# Mutating a minibinder against a putative phage-like protein

The target was a putative phage-like protein from Alphaproteobacteria, possibly a single domain of it: MIDELGLAHARSRIDLAVFNGHLHGYEIKSAADTLGRLPRQLATYMGALQKLTLVVATRHLEAAAAIAPEWCGMTEIVEGPRGGITFTSHRRARVNPGLDPFMLAHLLWHPEAQNLLRARGASNADVNAPRVRLYRVLADEVPVRELAPAIKAAMASRTRWRDHPQPL

The starting design was a 77-residue minibinder: MDNPALIRTPSGKILLVEVDEPEEGVQEQTLTLKTGAEYRITVEPNKVTITRIKEPTNPNAPDEPAEDDPRVRPLLR

Folding the sequences together gives this model.
Amino acid sequence: MIDELGLAHARSRIDLAVFNGHLHGYEIKSAADTLGRLPRQLATYMGALQKLTLVVATRHLEAAAAIAPEWCGMTEIVEGPRGGITFTSHRRARVNPGLDPFMLAHLLWHPEAQNLLRARGASNADVNAPRVRLYRVLADEVPVRELAPAIKAAMASRTRWRDHPQPL
Amino acid sequence: MDNPALIRTPSGKILLVEVDEPEEGVQEQTLTLKTGAEYRITVEPNKVTITRIKEPTNPNAPDEPAEDDPRVRPLLR
């Protein structure tokens, strides 16, 4: 299974969607979860996502709101006794004012980043640059409004790639 | 436009359902999965309620809409 958040090779995983051209992360905290890891999770996500919504059980609302930056959306999830689920939006997500294009660019896998630069006419030296320089060039030269759709397109291609049988 | 409904299927898969938030009043939608599970989605300003109104009859089928539905997509993970 390929990690869907290309920045984190470790324990931080977030549910991602692309709606209306925005890369939107969702962090879900059920009543059974704790919020102990939330500050670290947010630190991982805050530079790389255009929007983030915390989807939390009622008991977590106050604590999650205190931890999360004001631009994060807050959605309450309530599970009823018959399994019904109610979502109540307490705060809509806004565009992340601290978005870091360098971190956003790292959502592309290395070959995808190379291909994007190549398609934009970058030199072979830039396309084949060491990883840190490659992503710096990408972040500096590709506007976010173009980078986010490119990330969406790349992620769509990965889904098709993941569905192929793997011969042994 | 930034508050899609989330459905967690019995298998644990998350589906996103794009909903339009009305300025007033209530809108209702139904979603049926290939498993036979059915969901009623009720949309009000700032509130979305999802109720599973029919249990799956074929849990081995994919957790996908029974018919193509452009509002619904799996959450990338």
């Amino acid at each position: 299974m390929i990690d869907e958040l290309g920045l984190a090779h470790a324990r931080s995983r977030i549910d991602l969607a692309v709606f209306n051209g925005h890369l939107h992360g969702y962090e879900i905290k059920s009543a059974a979860d704790t919020l102990g890891r939330l500050p670290r999770q947010l630190a991982t996500y805050m530079g790389a996502l255009q929007k983030l919504t915390l989807v939390v059980a009622t008991r977590h609302l106050e604590a999650a709101a205190a931890i999360a930056p004001e631009w994060c959306g807050m959605t309450e999830i309530v599970e009823g006794p018959r399994g019904g689920i109610t979502f109540t939006s307490h705060r809509r997500a806004r565009v992340n004012p601290g978005l870091d294009p360098f971190m956003l660019a790292h959502l592309l896998w290395h070959p995808e980043a190379q291909n994007l630069l190549r398609a934009r006419g970058a030199s072979n030296a830039d396309v084949n640059a060491p990883r840190v320089r490659l992503y710096r060039v990408l972040a500096d030269e590709v506007p976010v409004r173009e980078l986010a759709p490119a990330i969406k397109a790349a992620m769509a291609s990965r889904t098709r790639w993941r569905d192929h049988p793997q011969p042994l | 436009m930034d508050n899609p409904a989330l459905i967690r299927t019995p298998s644990g898969k998350i589906l996103l359902v794009e909903v339009d938030e009305p300025e007033e009043g209530v809108q209702e939608q139904t979603l049926t999965l290939k498993t036979g599970a059915e969901y009623r989605i009720t949309v009000e300003p700032n509130k979305v309620t999802i109720t599973r109104i029919k249990e799956p009859t074929n849990p081995n089928a994919p957790d996908e809409p029974a018919e193509d539905d452009p509002r619904v997509r799996p959450l990338l993970r």

Structures and changes in binding were all computational predictions, and none was checked by measurement.

The site lay mostly on the target's β-strands. In the starting model, binder residues N46, V48 and I50 formed backbone hydrogen bonds with target S89, F87 and I85, pairing strand with strand. Binder P4 and L6 rested on an aromatic surface that included target Y26 and F87, while the binder's tail lay near target D15, L16 and M155.

Each step mutated a binder residue in the reference, the best design up to that point, and was compared with it.

## Step 1: V48D

V48D was predicted to diminish binding. Binder V48 sat in the pairing strand, its backbone hydrogen-bonded to target F87, and with aspartate there the complex could not be modelled reliably. Aspartate is a poor strand former, and its charge is costly to bury, so either property may have upset the pairing. The starting design remained the reference.

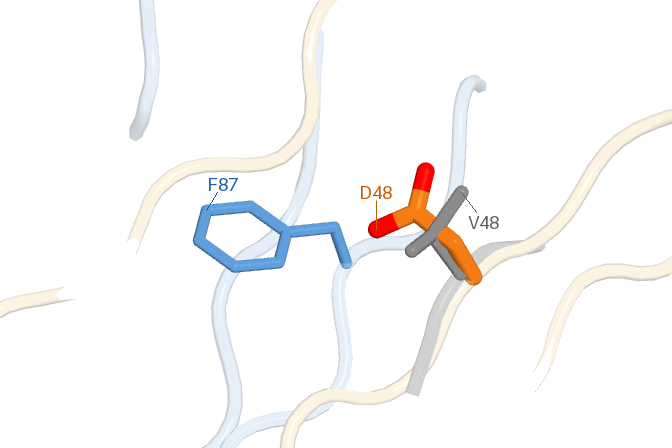
V48D laid onto the earlier design's pose near target F87, with the old side chain gray, the new one orange and target residues blue. In every panel, a dashed line is a polar contact in that particular model; the text follows the consensus of the predictions, so the two can differ.

## Step 2: K47W

With K47W, predicted affinity decreased, and the mutation was dropped. Binder K47, also in the pairing strand, had leaned against target T86. The tryptophan variant had no dependable placement on the target. A rigid double ring may have been a poor substitute for a slender, flexible chain with a water-loving tip.

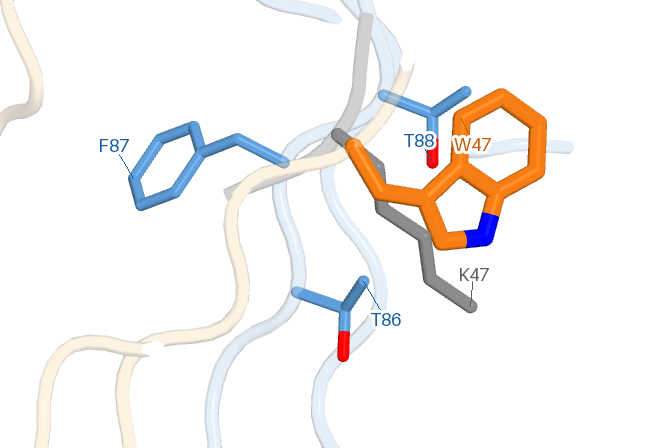
K47W laid onto the earlier design's pose, with target T86, F87 and T88.

## Step 3: M1L

The M1L variant scored below the reference and was set aside. The binder's first residue had only grazed target F19 and N20, yet leucine left the binding mode uncertain. Such marginal contacts did not explain the result.

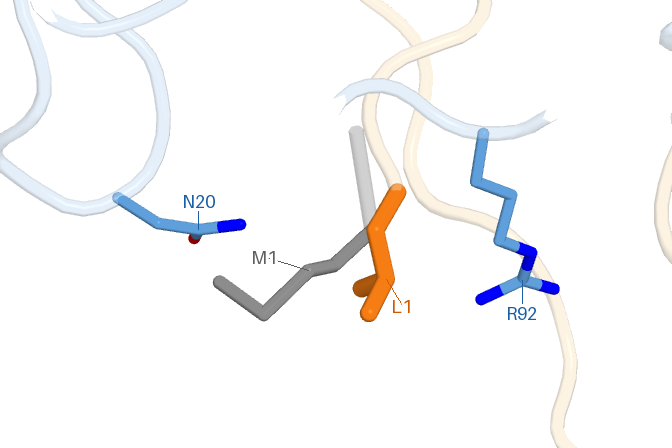
M1L with target N20 and R92.

## Step 4: N46G

N46G was predicted to boost binding. This binder residue lay in the loop leading into the pairing strand, and glycine preserved its backbone hydrogen bond to target S89. Elsewhere, binder T49 gained a hydrogen bond to target T86, and binder L6 and D2 reached target I28 and H24, although binder L16 left target A17.

Glycine permits backbone angles that other residues find strained, which may have let the strand settle more closely. N46G became the reference.

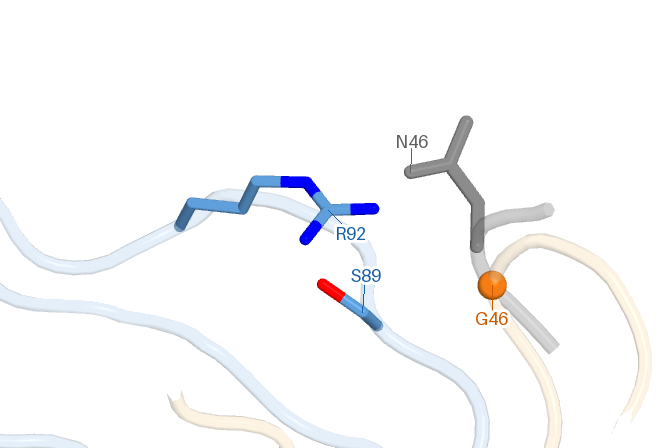
N46G with target S89 and R92.

## Step 5: P4F

Predicted affinity increased greatly with P4F. Proline, in the binder's first strand, had touched target Y26 and T75. Phenylalanine kept both and extended to target T53 and V55. Binder L6 also gained V55, and binder L75 and R77 settled against target Y26 and D15. Binder D2 lost its contact with target H24 and its salt bridge to target K51.

The ring appeared to fill a hollow lined by tyrosine, valine and threonine methyl groups, burying enough nonpolar surface to outweigh those losses. The reference now carried P4F/N46G.

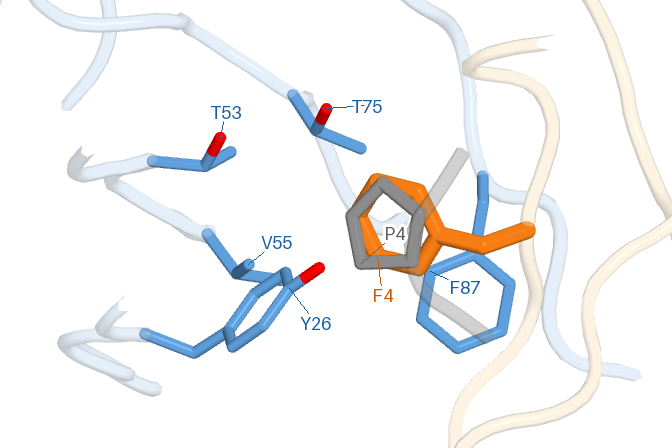
P4F with target Y26, T53, V55, T75 and F87.

## Step 6: V48I

V48I was expected to hurt binding badly and was not kept. Where binder V48 had paired with the backbone of target F87, isoleucine gave no trustworthy model of the complex. Isoleucine is nonpolar and favors strands, so the objections to aspartate did not apply. Together, the two variants suggested a position sensitive to valine's exact size and shape.

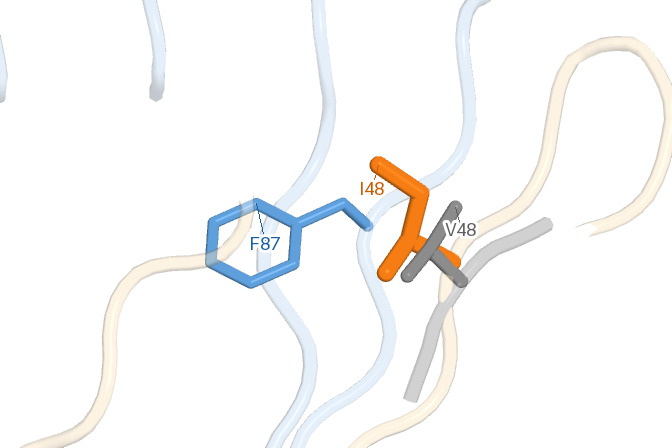
V48I with target F87.

## Step 7: G46N

The reversion G46N scored far below the reference. The backbone hydrogen bond to target S89 survived, but the binder shifted. Its F4 lost target T53, and its L6 lost target I28 and V55. New contacts from binder E18 to target N20 and from binder L75 to target L16 evidently did not compensate. Glycine was retained, apparently because it helped seat the nonpolar side chains of another strand.

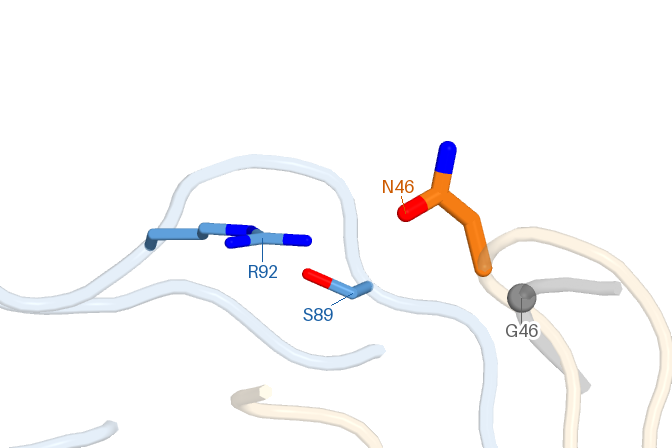
G46N with target S89 and R92.

## Step 8: A5E

A5E sharply decreased predicted affinity and was discarded. Binder A5, in the first strand, had set its methyl group against target F87. With glutamate, no convincing complex emerged. A longer, charged side chain probably found neither room nor a polar partner beside that ring.

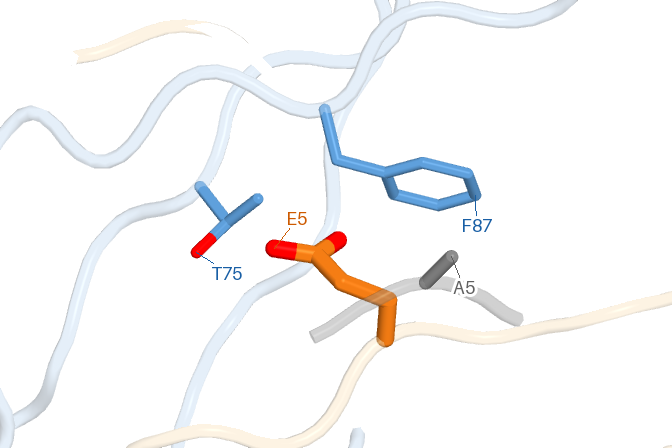
A5E laid onto the earlier design's pose, with target T75 and F87.

## Step 9: D68S

D68S left predicted affinity essentially unchanged. Neither aspartate nor serine in this binder loop made lasting contact with the target. In the tail, binder L75 gained target L16, while binder L76 and R77 lost target A156 and D15. The charge at position 68 seemed to matter little, and the reference kept its aspartate.

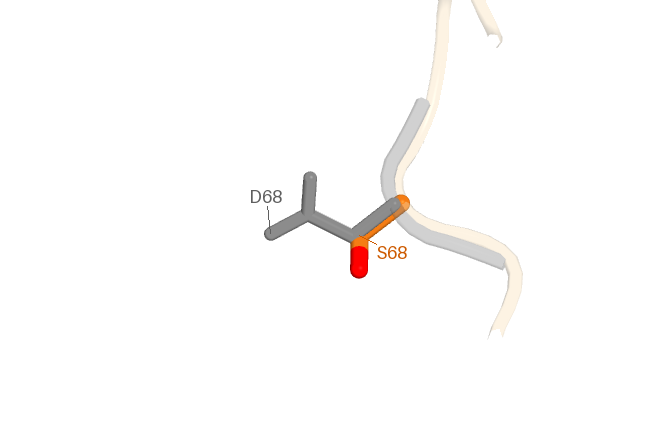
D68S, with the old binder laid onto the new pose and no target residue close enough to draw.

## Step 10: A5S

A5S was predicted to diminish binding severely. Serine still touched target F87, but the binder moved, and its F4 gave up target T53, V55 and T75 while picking up target F19. Binder D2 gained a hydrogen bond to target N20 and a salt bridge to target K51. Even a hydroxyl added at position 5 seemed enough to unseat the neighboring phenylalanine, so alanine stayed.

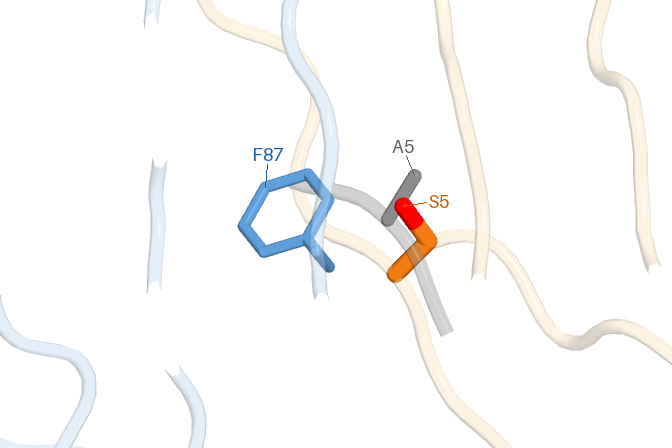
A5S with target F87.

## Step 11: T49D

The T49D variant scored well below the reference and was dropped. Binder T49 had hydrogen-bonded to target T86 from within the pairing strand, whereas the aspartate variant could not be placed with any certainty. Threonine combines a strand-favoring branched shape with a hydroxyl that can donate a hydrogen bond, and losing these features plausibly destabilized the pairing.

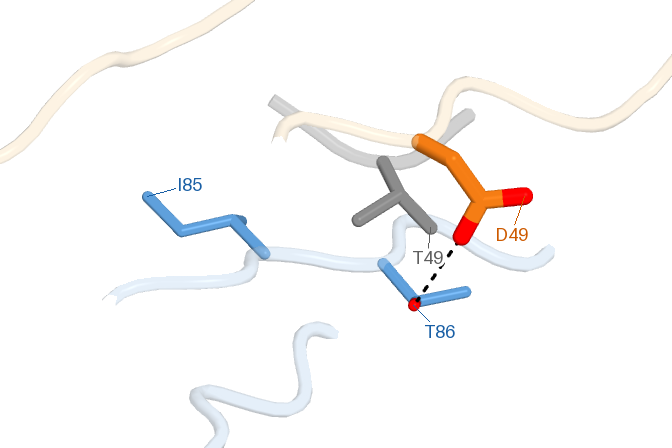
T49D with target I85 and T86.

## Step 12: K47L

Predicted affinity decreased steeply with K47L, so lysine was retained. Leucine kept the contact with target T86 and added target T88, while binder L76 lost target A156. These small changes did not account for so large a drop. As with tryptophan, a nonpolar replacement fared worse, hinting that lysine's charge or flexibility suited this position beside the target's threonines.

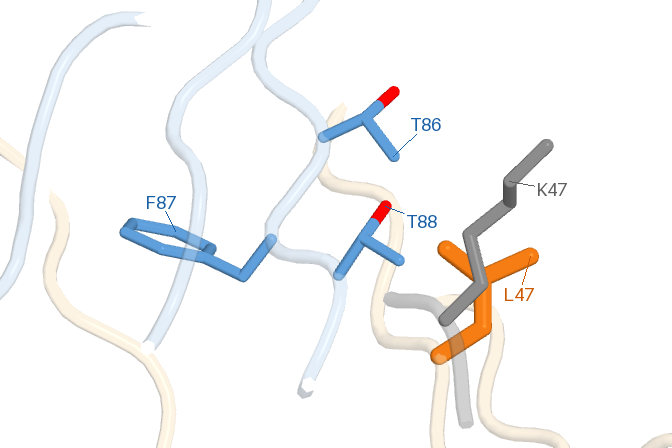
K47L with target T86, F87 and T88.

## Step 13: E18H

E18H was expected to hurt binding considerably and was not carried forward. Binder E18, in the second strand, had lain against target F19. Histidine might in principle stack on that ring, but the modelled complex became unreliable. Whether lost charge or altered shape was responsible remained unclear.

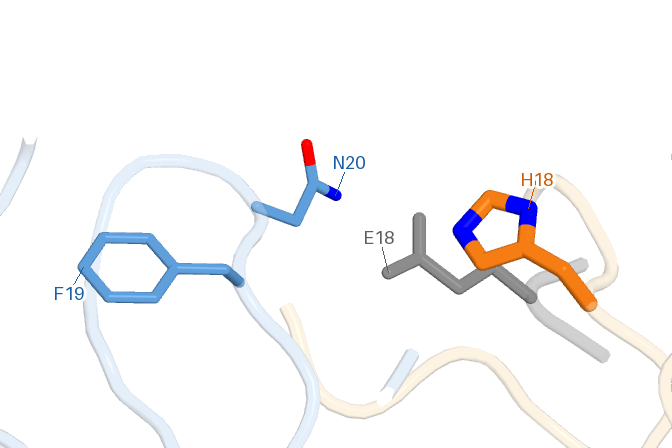
E18H with target F19 and N20.

## Step 14: F4A

F4A scored far below the reference. Binder F4 had spanned target Y26, T53, V55 and T75, whereas alanine only brushed Y26. The binder shifted, its L76 lost target A156, and its D2 regained the salt bridge to target K51. This supported the reading of step 5: filling the hollow seemed to be worth more than that charge pair. Phenylalanine stayed.

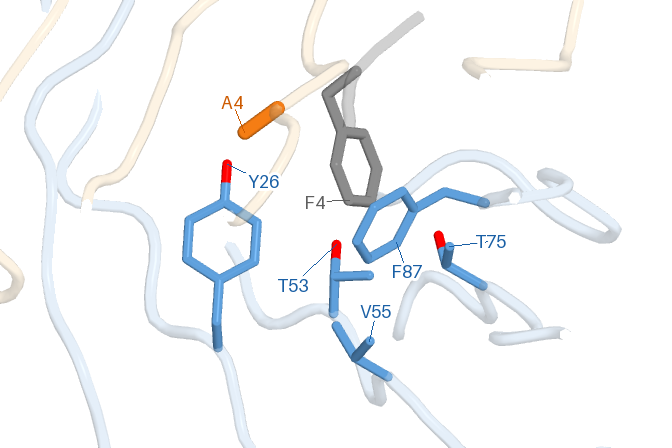
F4A with target Y26, T53, V55, T75 and F87.

## Step 15: N3K

N3K was predicted to diminish binding markedly and was discarded. Binder N3, in the first strand, had made only glancing contact with target R92, and the lysine variant had no well-defined binding mode. Repulsion between lysine and arginine was a possible cause, though so faint a contact offered little evidence.

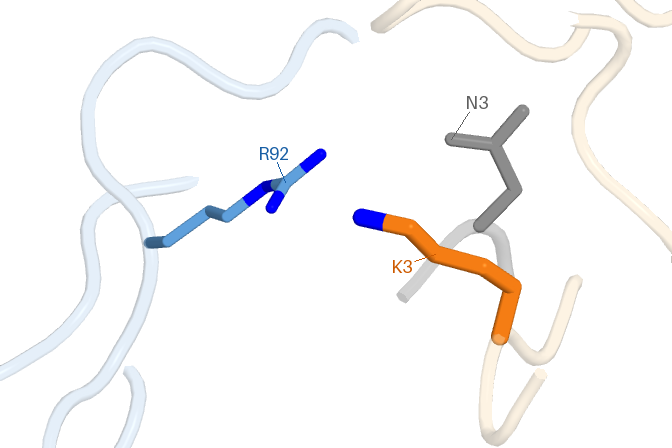
N3K with target R92.

## Step 16: L75Q

With L75Q, predicted affinity increased. Leucine in the binder's tail had rested on target D15 and Y26. Glutamine instead lay against target L16, and the binder shifted. The binder's own L16 gained contacts with target L16 and V18, and binder E18 traded its contact with target F19 for a hydrogen bond to target N20. Binder E21 lost its salt bridge to target R92, and binder R73 lost a hydrogen bond to the backbone of target V18.

The benefit may have come from this rearrangement, which put more nonpolar surface together, since no hydrogen bond from the glutamine itself appeared. P4F/N46G/L75Q became the reference.

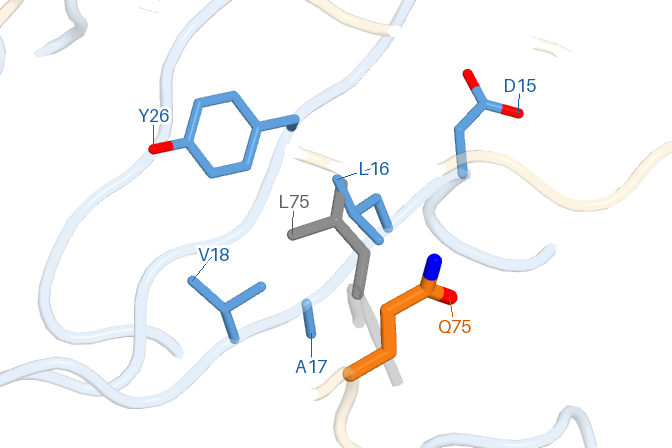
L75Q with target D15, L16, A17, V18 and Y26.

## Step 17: A5V

A5V greatly decreased predicted affinity and was not kept. Valine maintained contact with target F87, but the binder shifted and its F4 again lost target T53, V55 and T75. Binder F4 reached target V18 instead, and binder I50 gained target F87. Charged, polar and nonpolar replacements for alanine had now all scored lower, pointing to size as the likely constraint.

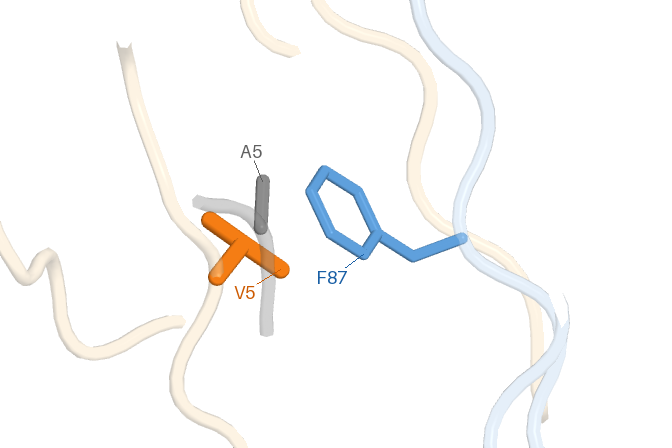
A5V with target F87.

## Step 18: F4H

F4H was expected to hurt binding substantially, leaving the reference unchanged. Histidine hydrogen-bonded to target Y26 but lacked phenylalanine's contacts with target T53, V55 and T75. Binder I50 gained target F87, while binder L76 lost target L23. A smaller, polar ring was apparently no substitute for a full nonpolar one, even with the added hydrogen bond.

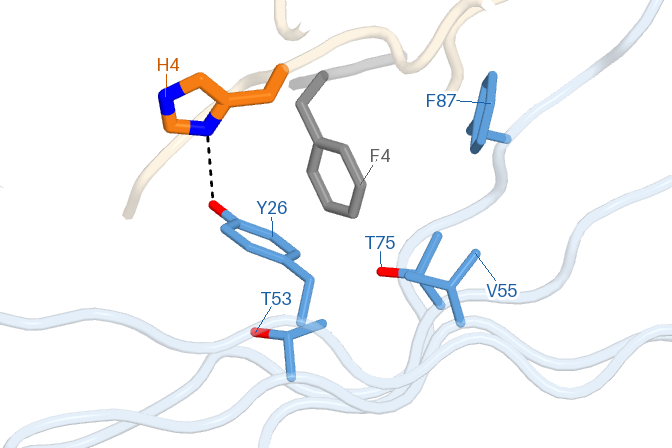
F4H with target Y26, T53, V55, T75 and F87.

## The final design: P4F/N46G/L75Q

The best design overall scored far above the starting one, and its interface was predicted with confidence.

Its sequence was: MDNFALIRTPSGKILLVEVDEPEEGVQEQTLTLKTGAEYRITVEPGKVTITRIKEPTNPNAPDEPAEDDPRVRPQLR

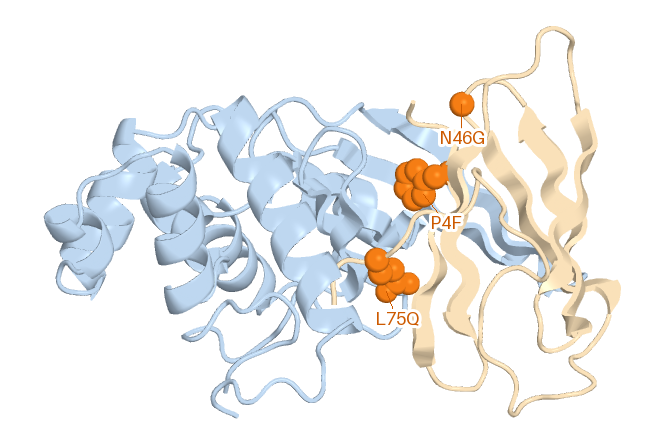
The final complex, with the target pale blue, the binder pale orange and the side chains that differ from the start shown as orange spheres.

## What this target wants from a binder

The predictions favored a binder strand paired with the target's backbone at I85, F87 and S89, through binder I50, V48 and G46. Glycine was preferred to asparagine at the entrance to that strand, followed by a flexible lysine at 47, a compact valine at 48 and a hydrogen-bonding threonine at 49.

Beside this pairing, they favored a large nonpolar ring at binder position 4, filling the hollow formed by target Y26, T53, V55 and T75. Position 5 did best as a small alanine against target F87, with binder L6 covering target I28, V55 and F87. In the tail, glutamine was preferred to leucine at 75. Binder L16 and L76 supplied further nonpolar contact around target V18, though neither was mutated, and binder E18 hydrogen-bonded to target N20.

The models argued against aspartate in the pairing strand, nonpolar replacements for binder K47, extra bulk at positions 5 and 48, and smaller or polar residues at position 4. Even the peripheral changes M1L and N3K, like E18H, lowered predicted affinity. Across the series, well-seated nonpolar side chains appeared to count for more than salt bridges at the edge of the site.